# Reading the interface of a minibinder against a NifX family protein

The target was a putative Fe-Mo cluster-binding NifX family protein from Pectinatus: MSYKIAAASSDGERVDRHFGHADLFYIAEVADDETYQLTGKRTLKSPCRHGIHDLQEMQKAVEVIADCRYVLCEAIGAGAATVLEQCRITPLETDELITKAIENIILYRKRFKKMQCAAPTT

The starting design was a helical minibinder of 85 residues: DEERVRVVLRLVQEGGHDEDAVAARFVRVLARLASLGDPGERDRLMLELFTYFTDDQFERLHDAVRRVLREDPELERAHEAAEAQ

This is the structural model for those sequences.
């Protein structure tokens, strides 16, 4: 099943923004065959200089990436992480290249599924 | 919990240890991570636990996990609990 990854990035190369300060997300779509493409970017029209401080502003940021399974940020506050998890968006902190971070998620999911299937069957 | 993950990573990466004992430890760490209350810590440690191995290391670990789950019902129950998370 395909899924999307949002990356909080100022330059489209590295994950370099805190979730609370991100005004730009680059979007990758991962296909069922574990290939991926960067398919676009999304903006928040009114980024706050002090970051996202209340629930309404946080909900707007989450809505921009509501169709994504993962969000990559350099840092994510506990409140934002809780809201993202409630929306079934897994927050991951990293400062890597976006491509490396995507590849790690793909590897993780492949290996996790394989390990889930390790249980014996008759 | 960081320490438990790092021990498993070291044992797999070093080689030369009892592969079944290492696999059993891996399953118990996996079950413990699945039950963590902090989603950020859980997700970060889960990613580390699965991505720091070479393909060969992971394949040998996976084979050993299949073996130990077949032979140890208590460990199989821990694995099933981790899946439910």
């Amino acid at each position: 099943m395909s899924y999307k990854i949002a990356a909080a990035s100022s330059d489209g190369e590295r994950v370099d923004r805190h979730f609370g300060h991100a005004d730009l997300f680059y979007i990758a779509e991962v296909a069922d065959d574990e290939t991926y493409q960067l398919t676009g970017k999304r903006t928040l029209k009114s980024p706050c200089r002090h970051g996202i401080h209340d629930l309404q502003e946080m909900q707007k940021a989450v809505e921009v990436i509501a169709d994504c399974r993962y969000v990559l940020c350099e840092a994510i506050g506990a409140g934002a992480a809780t809201v993202l998890e409630q929306c079934r968006i897994t927050p991951l902190e990293t400062d890597e290249l976006i491509t490396k971070a995507i590849e790690n998620i793909i590897l993780y999911r492949k290996r996790f599924k394989k390990m889930q299937c390790a249980a014996p069957t008759t | 919990d960081e320490e438990r993950v790092r021990v498993v990573l070291r044992l797999v990466q070093e080689g030369g240890h009892d592969e079944d004992a290492v696999a059993a430890r891996f399953v118990r760490v996996l079950a413990r991570l699945a039950s963590l209350g902090d989603p950020g810590e859980r997700d970060r440690l889960m990613l580390e636990l699965f991505t720091y191995f070479t393909d060969d290391q992971f394949e040998r670990l996976h084979d050993a996990v299949r073996r130990v789950l077949r032979e140890d019902p208590e460990l199989e129950r821990a694995h099933e609990a981790a899946e439910a998370q």

The site centred on a target helix near the C-terminus, which presented Y108, F112 and M115 alongside the positively charged R111 and K114. Binder helices 3 and 4 lay against this stretch. The start of helix 3 also reached target E85 and T90, while helix 5 met target Q116 and P120.

All structures and outcomes here were computed, and no affinity was measured. Each step made one substitution in the template, meaning the best design up to that point, and was judged against it.

## Step 1: G40→V

Here's what G40→V did to this binder: it raised predicted affinity. The glycine, in helix 3, had made no consistent contact with the target. Valine rested against P91 and E93 on a target strand, and binder T51 picked up a contact with target N104. A side chain here probably filled space that glycine had left empty, and replacing a flexible glycine may also have steadied the helix. V40 went into the template.

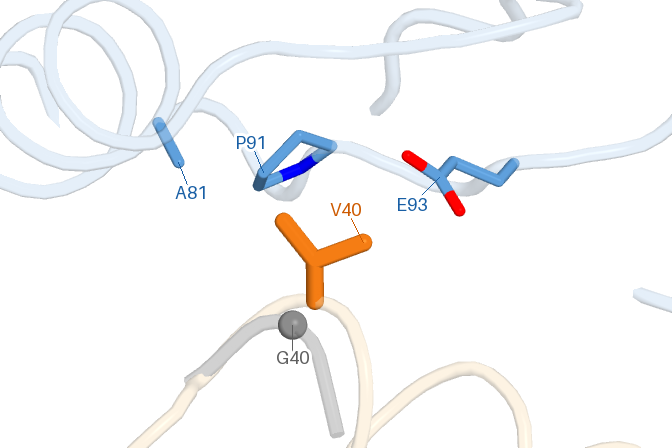
G40→V near target A81, P91 and E93, with the old residue in gray, the new side chain in orange and target residues in blue. Each close-up shows one of several predicted models, with close polar atoms joined by dashes; a bond that most other predictions lack is treated as absent in the text.

## Step 2: E83→D

With E83→D in place, the binder was predicted to hold the target as before. Both acids touched target Q116 from helix 5, so shortening the side chain by a methylene preserved the charge and the partner. The template kept E83.

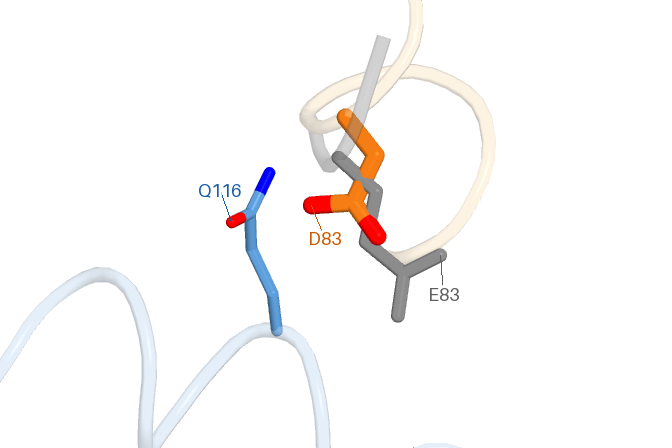
E83→D beside target Q116.

## Step 3: F58→W

After F58→W, computed affinity held. Tryptophan lay against target R111 and M115 from helix 4, as phenylalanine had, while binder H79 moved its packing from target Q116 to M115. There was apparently room for the larger ring, but it found no new partner. F58 stayed.

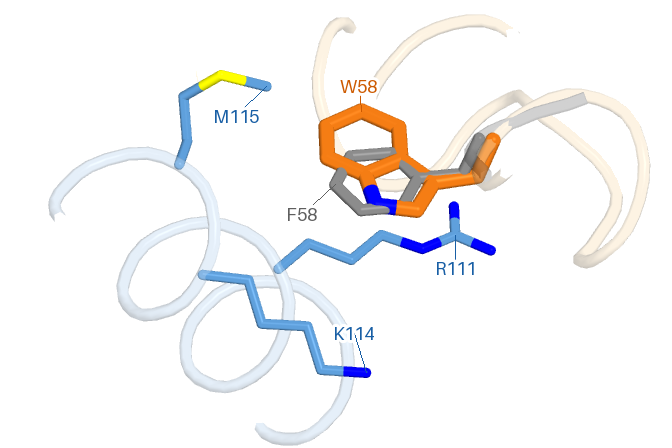
F58→W with target R111, K114 and M115.

## Step 4: F26→D

The F26→D substitution lowered predicted affinity sharply. Phenylalanine had reached from helix 2 to target M115, whereas aspartate made no lasting contact and the whole binder shifted. In the new pose, binder D38 formed a salt bridge with target R88, and binder V40 left target E93 and met E85 and R88. Target E85 lost both its salt bridge with binder R42 and its contact with binder P39.

A likely explanation is that a carboxylate was poorly tolerated in these nonpolar surroundings, and that the disturbance spread to helix 3. The template retained F26.

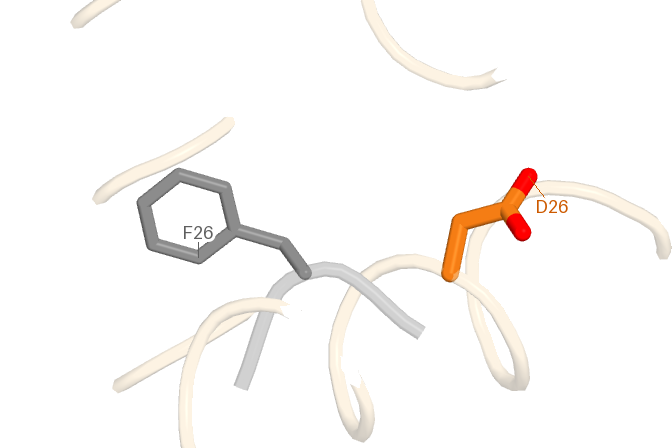
F26→D, with the old binder laid onto the new pose and no target residue near enough to be drawn.

## Step 5: H79→L

Once H79→L was made, the modelled binder bound about as tightly as before. The histidine in helix 5 had hydrogen-bonded to the backbone of target M115 and leaned on Q116. Leucine, whose side chain cannot form that bond, touched target A119 instead. Either the new contact compensated or the old ones had been worth little. The substitution was not carried forward.

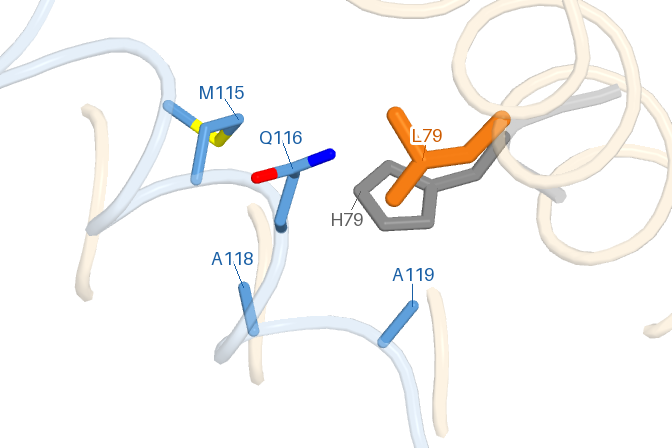
H79→L among target M115, Q116, A118 and A119.

## Step 6: E59→Y

Following E59→Y, expected affinity stayed level. The salt bridge from this helix 4 position to target K114 gave way to tyrosine packing against the same lysine, and binder F58 also came into contact with it. Lysine offers both a charged tip and a hydrocarbon stem, and the two ways of engaging it seemed about equally useful. E59 remained in the template.

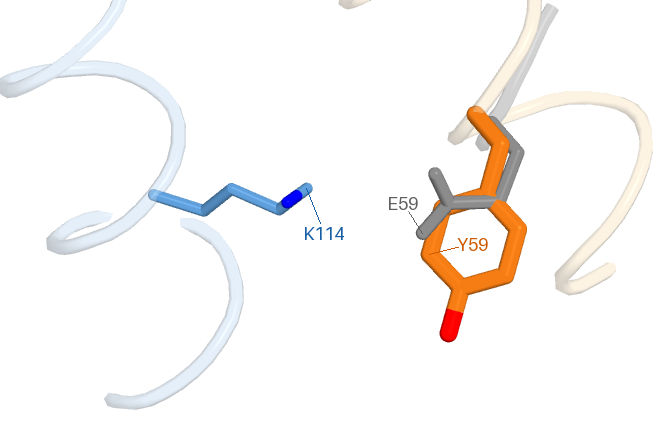
E59→Y next to target K114.

## Step 7: V65→I

V65→I left predicted affinity essentially unchanged. Both branched side chains sat against target M115 from helix 4, and binder H79 lost its packing with target Q116. The extra carbon fitted but brought no evident benefit, so the template kept valine.

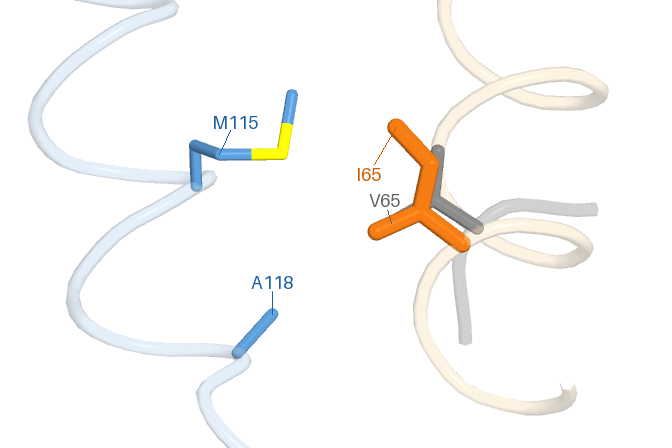
V65→I with target M115 and A118.

## Step 8: H79→N

Carrying H79→N, the binder was expected to bind much as the template did. Asparagine kept neither the hydrogen bond to the target M115 backbone nor the contact with Q116, and it found no stable replacement. Binder L69 also came away from target A118. Since these losses had no clear cost, the simpler reading of step 5 was that histidine had contributed little. The template was unchanged.

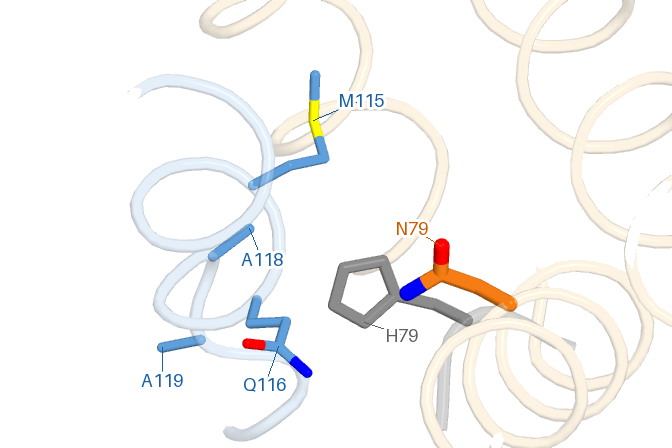
H79→N near target M115, Q116, A118 and A119.

## Step 9: D43→N

As a result of D43→N, predicted affinity increased. The aspartate in helix 3 had rested on target T90, with its negative charge close to that of target E85. Asparagine kept the T90 contact and formed hydrogen bonds to E85 and to the backbone of target P91. Binder P39 also gained a contact with target A81.

The two side chains are nearly the same size, but the amide is neutral and can donate hydrogen bonds. The gain probably came from turning a repulsion into an attraction without having to fit in more bulk. N43 joined V40 in the template.

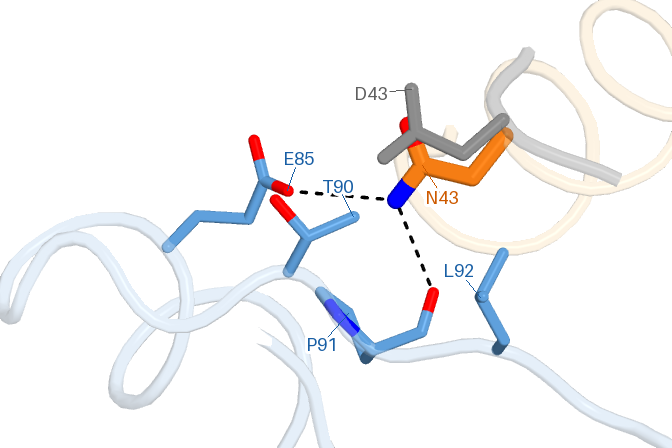
D43→N with target E85, T90, P91 and L92.

## Step 10: L69→F

The L69→F substitution kept computed affinity where it was. From helix 4, leucine had touched target A118 and A119. Phenylalanine touched only A118, and binder H79 slipped off target Q116. These small alanines near the end of the target chain probably offered little extra surface for a ring to cover. L69 was retained.

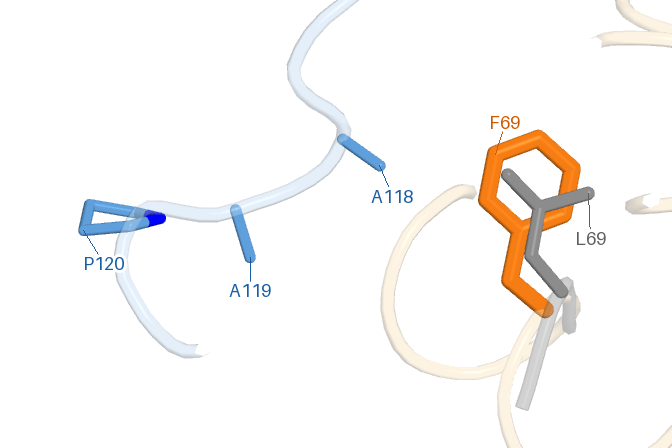
L69→F beside target A118, A119 and P120.

## Step 11: H79→L

When H79→L was made again, now on the template containing N43, the binder was predicted to bind as before. Histidine's hydrogen bond to the target M115 backbone and its contact with Q116 disappeared, and leucine only grazed target M115 and A119. This agreed with the earlier signs that the position bore little load. Histidine stayed.

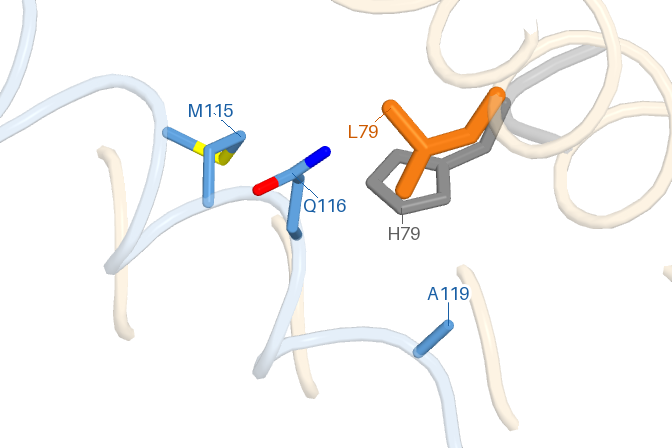
H79→L with target M115, Q116 and A119.

## Step 12: V40→N

With V40→N, modelled affinity held steady. In this template, valine lay against target I76 and E93. Asparagine kept the E93 contact and hydrogen-bonded to the backbone of I76, in a target loop.

Because a polar residue did about as well as valine, the gain in step 1 was probably not specific to a hydrophobic group. Having a modest side chain in place of glycine may have been enough. The template kept V40.

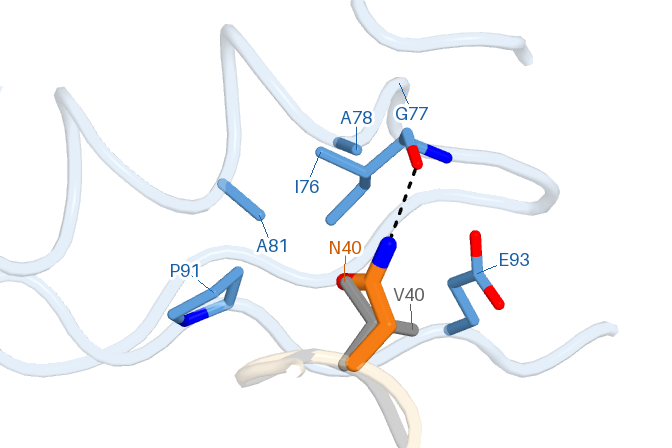
V40→N among target I76, G77, A78, A81, P91 and E93.

## Step 13: R66→I

R66→I made no real difference to predicted affinity. The arginine in helix 4 had touched target A118 without forming a salt bridge across the interface, and isoleucine supplied the same contact. Binder L69 lost touch with target A119. The positive charge appeared dispensable, but removing it gained nothing, and R66 stayed.

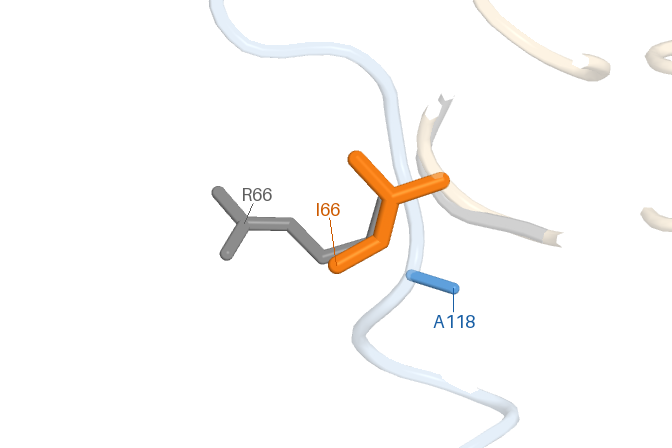
R66→I next to target A118.

## Step 14: F50→E

Once F50→E was introduced, the binder was predicted to bind far more loosely. This helix 3 phenylalanine had nestled among target Y108, R111, F112 and M115, with its backbone hydrogen-bonded to R111. The glutamate variant could not be placed reliably on the target, so its contacts were unknown.

The substitution most likely removed the main piece of nonpolar packing and put a charge where it would be costly to bury. Having target R111 nearby was evidently not enough to make an acid acceptable. F50 was kept.

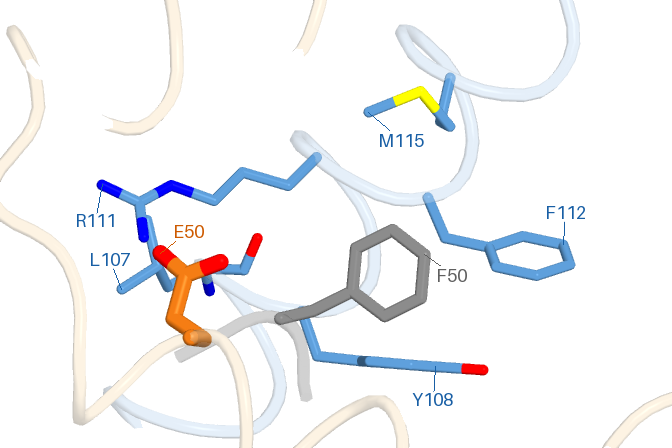
F50→E, with the variant laid onto the earlier design's pose beside target L107, Y108, R111, F112 and M115.

## Step 15: F58→E

After F58→E, expected affinity was about the same. Phenylalanine had contacted target R111 and M115. Glutamate gave up M115, lay along target R111 and K114, and formed a salt bridge with the lysine. Binder L47 also gained a contact with target I105, as did binder F53 with target R111.

The same chemical swap thus fared very differently at binder positions 50 and 58. Position 58 faced long, basic side chains, where charge pairing could plausibly make up for a lost ring. The template still kept F58.

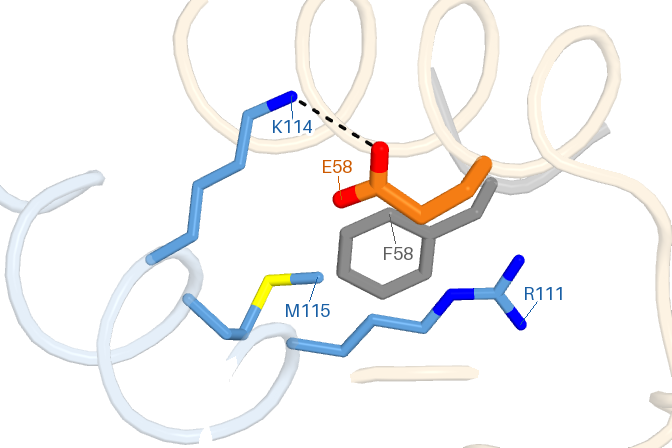
F58→E with target R111, K114 and M115.

## Step 16: L47→D

L47→D cut predicted affinity by a large margin. The leucine, a turn from F50 on helix 3, had pressed against target N104 and Y108. No trustworthy binding pose emerged for the variant, so any explanation rested on the old contacts. Short, charged aspartate was probably unable to cover the tyrosine ring and expensive to strip of water. Leucine remained in the template.

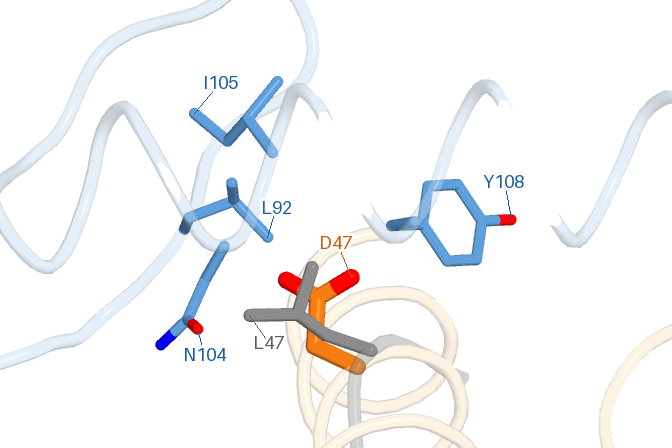
L47→D, with the variant overlaid on the earlier design's pose near target L92, N104, I105 and Y108.

## Step 17: R66→A

With R66→A in place, the modelled binder held the target about as well as before. Even alanine reached target A118, although binder H62 lost its hydrogen bond to the backbone of target K114. Together with the isoleucine variant, this suggested that neither length nor positive charge mattered much here. The substitution was not kept.

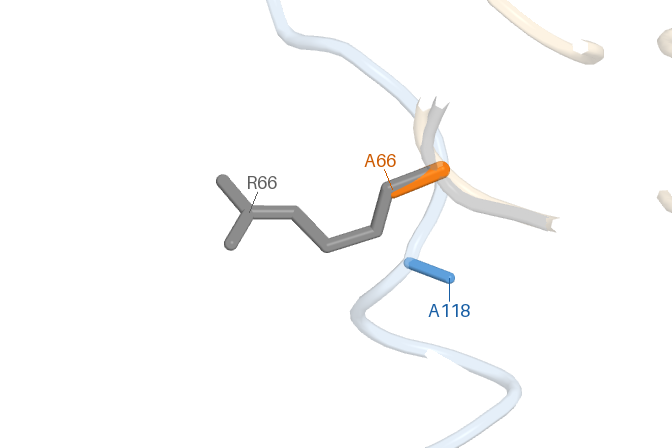
R66→A beside target A118.

## Step 18: F26→L

Following F26→L, computed affinity held. Leucine only brushed target M115, where phenylalanine had made a fuller contact. Weakening that contact had no clear cost, so its loss alone was unlikely to explain the large drop with aspartate. Nonpolar character seemed to matter more, perhaps because it supported the packing of the binder's own helices. F26 stayed.

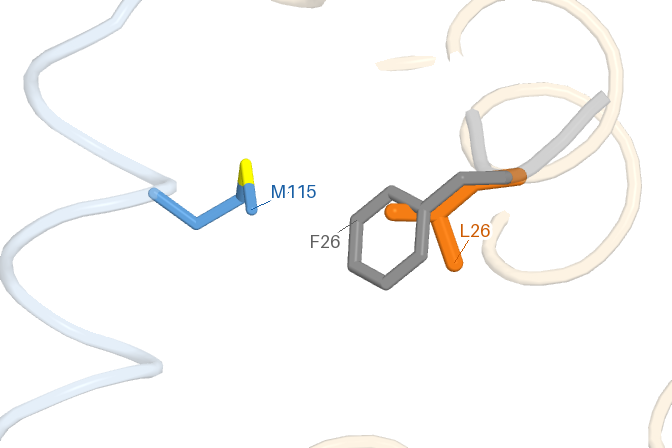
F26→L near target M115.

## Step 19: E83→Y

The E83→Y substitution raised predicted affinity. In this template, the glutamate in helix 5 had engaged target Q116 only through a backbone hydrogen bond. Tyrosine lay against target F112, M115 and Q116 and hydrogen-bonded to the backbones of F112 and Q116. Elsewhere, binder F58 gained a contact with target K114, and binder L61 with target M115.

Tyrosine combines a broad ring with a hydroxyl group, which probably let it cover nonpolar surface and reach backbone groups in a way that neither glutamate nor aspartate had. Y83 was carried forward.

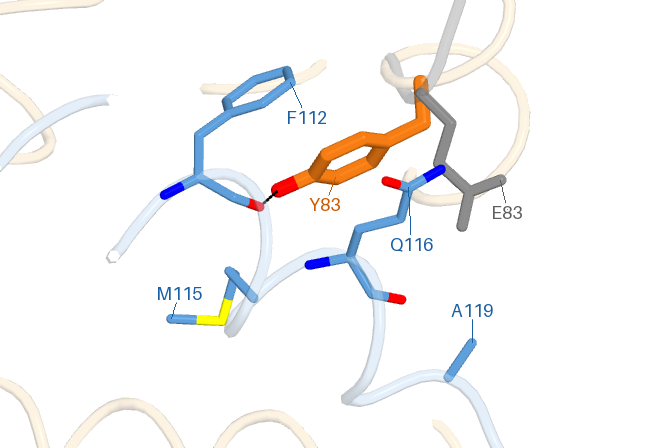
E83→Y with target F112, M115, Q116 and A119.

## The final design

The best design overall carried G40→V/D43→N/E83→Y. Its predicted binding was far better than that of the start, and its interface was modelled with confidence.

Its sequence was: DEERVRVVLRLVQEGGHDEDAVAARFVRVLARLASLGDPVERNRLMLELFTYFTDDQFERLHDAVRRVLREDPELERAHEAAYAQ

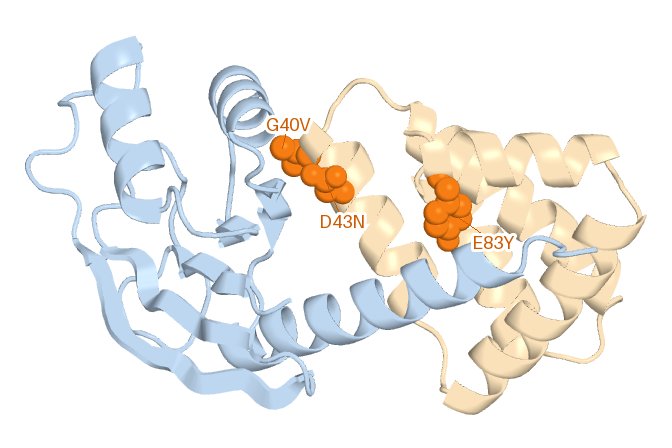
The whole final complex, with the target in pale blue, the binder in pale orange and the side chains that differ from the start as orange spheres.

## What this target wants from a binder

The predictions favored a hydrophobic centre, with binder F50 set among target Y108, R111, F112 and M115, and binder L47 against target N104 and Y108. They also favored a nonpolar residue at binder position 26, where phenylalanine and leucine both served. The salt bridges from binder R42 to target E85 and from binder D55 to target R111 persisted in the final design, but neither position was varied, so their worth was untested.

Around that centre, the predictions preferred valine or asparagine to glycine at binder position 40, a neutral hydrogen-bond donor at 43 facing target E85, and tyrosine at 83 against target F112, M115 and Q116. Binder positions 58, 59, 65, 66, 69 and 79 accepted every replacement tried without clear gain or loss.

The things to avoid, by these predictions, were an acid next to target E85 at binder position 43 and, above all, an acid in place of the hydrophobic side chains at binder positions 26, 47 and 50.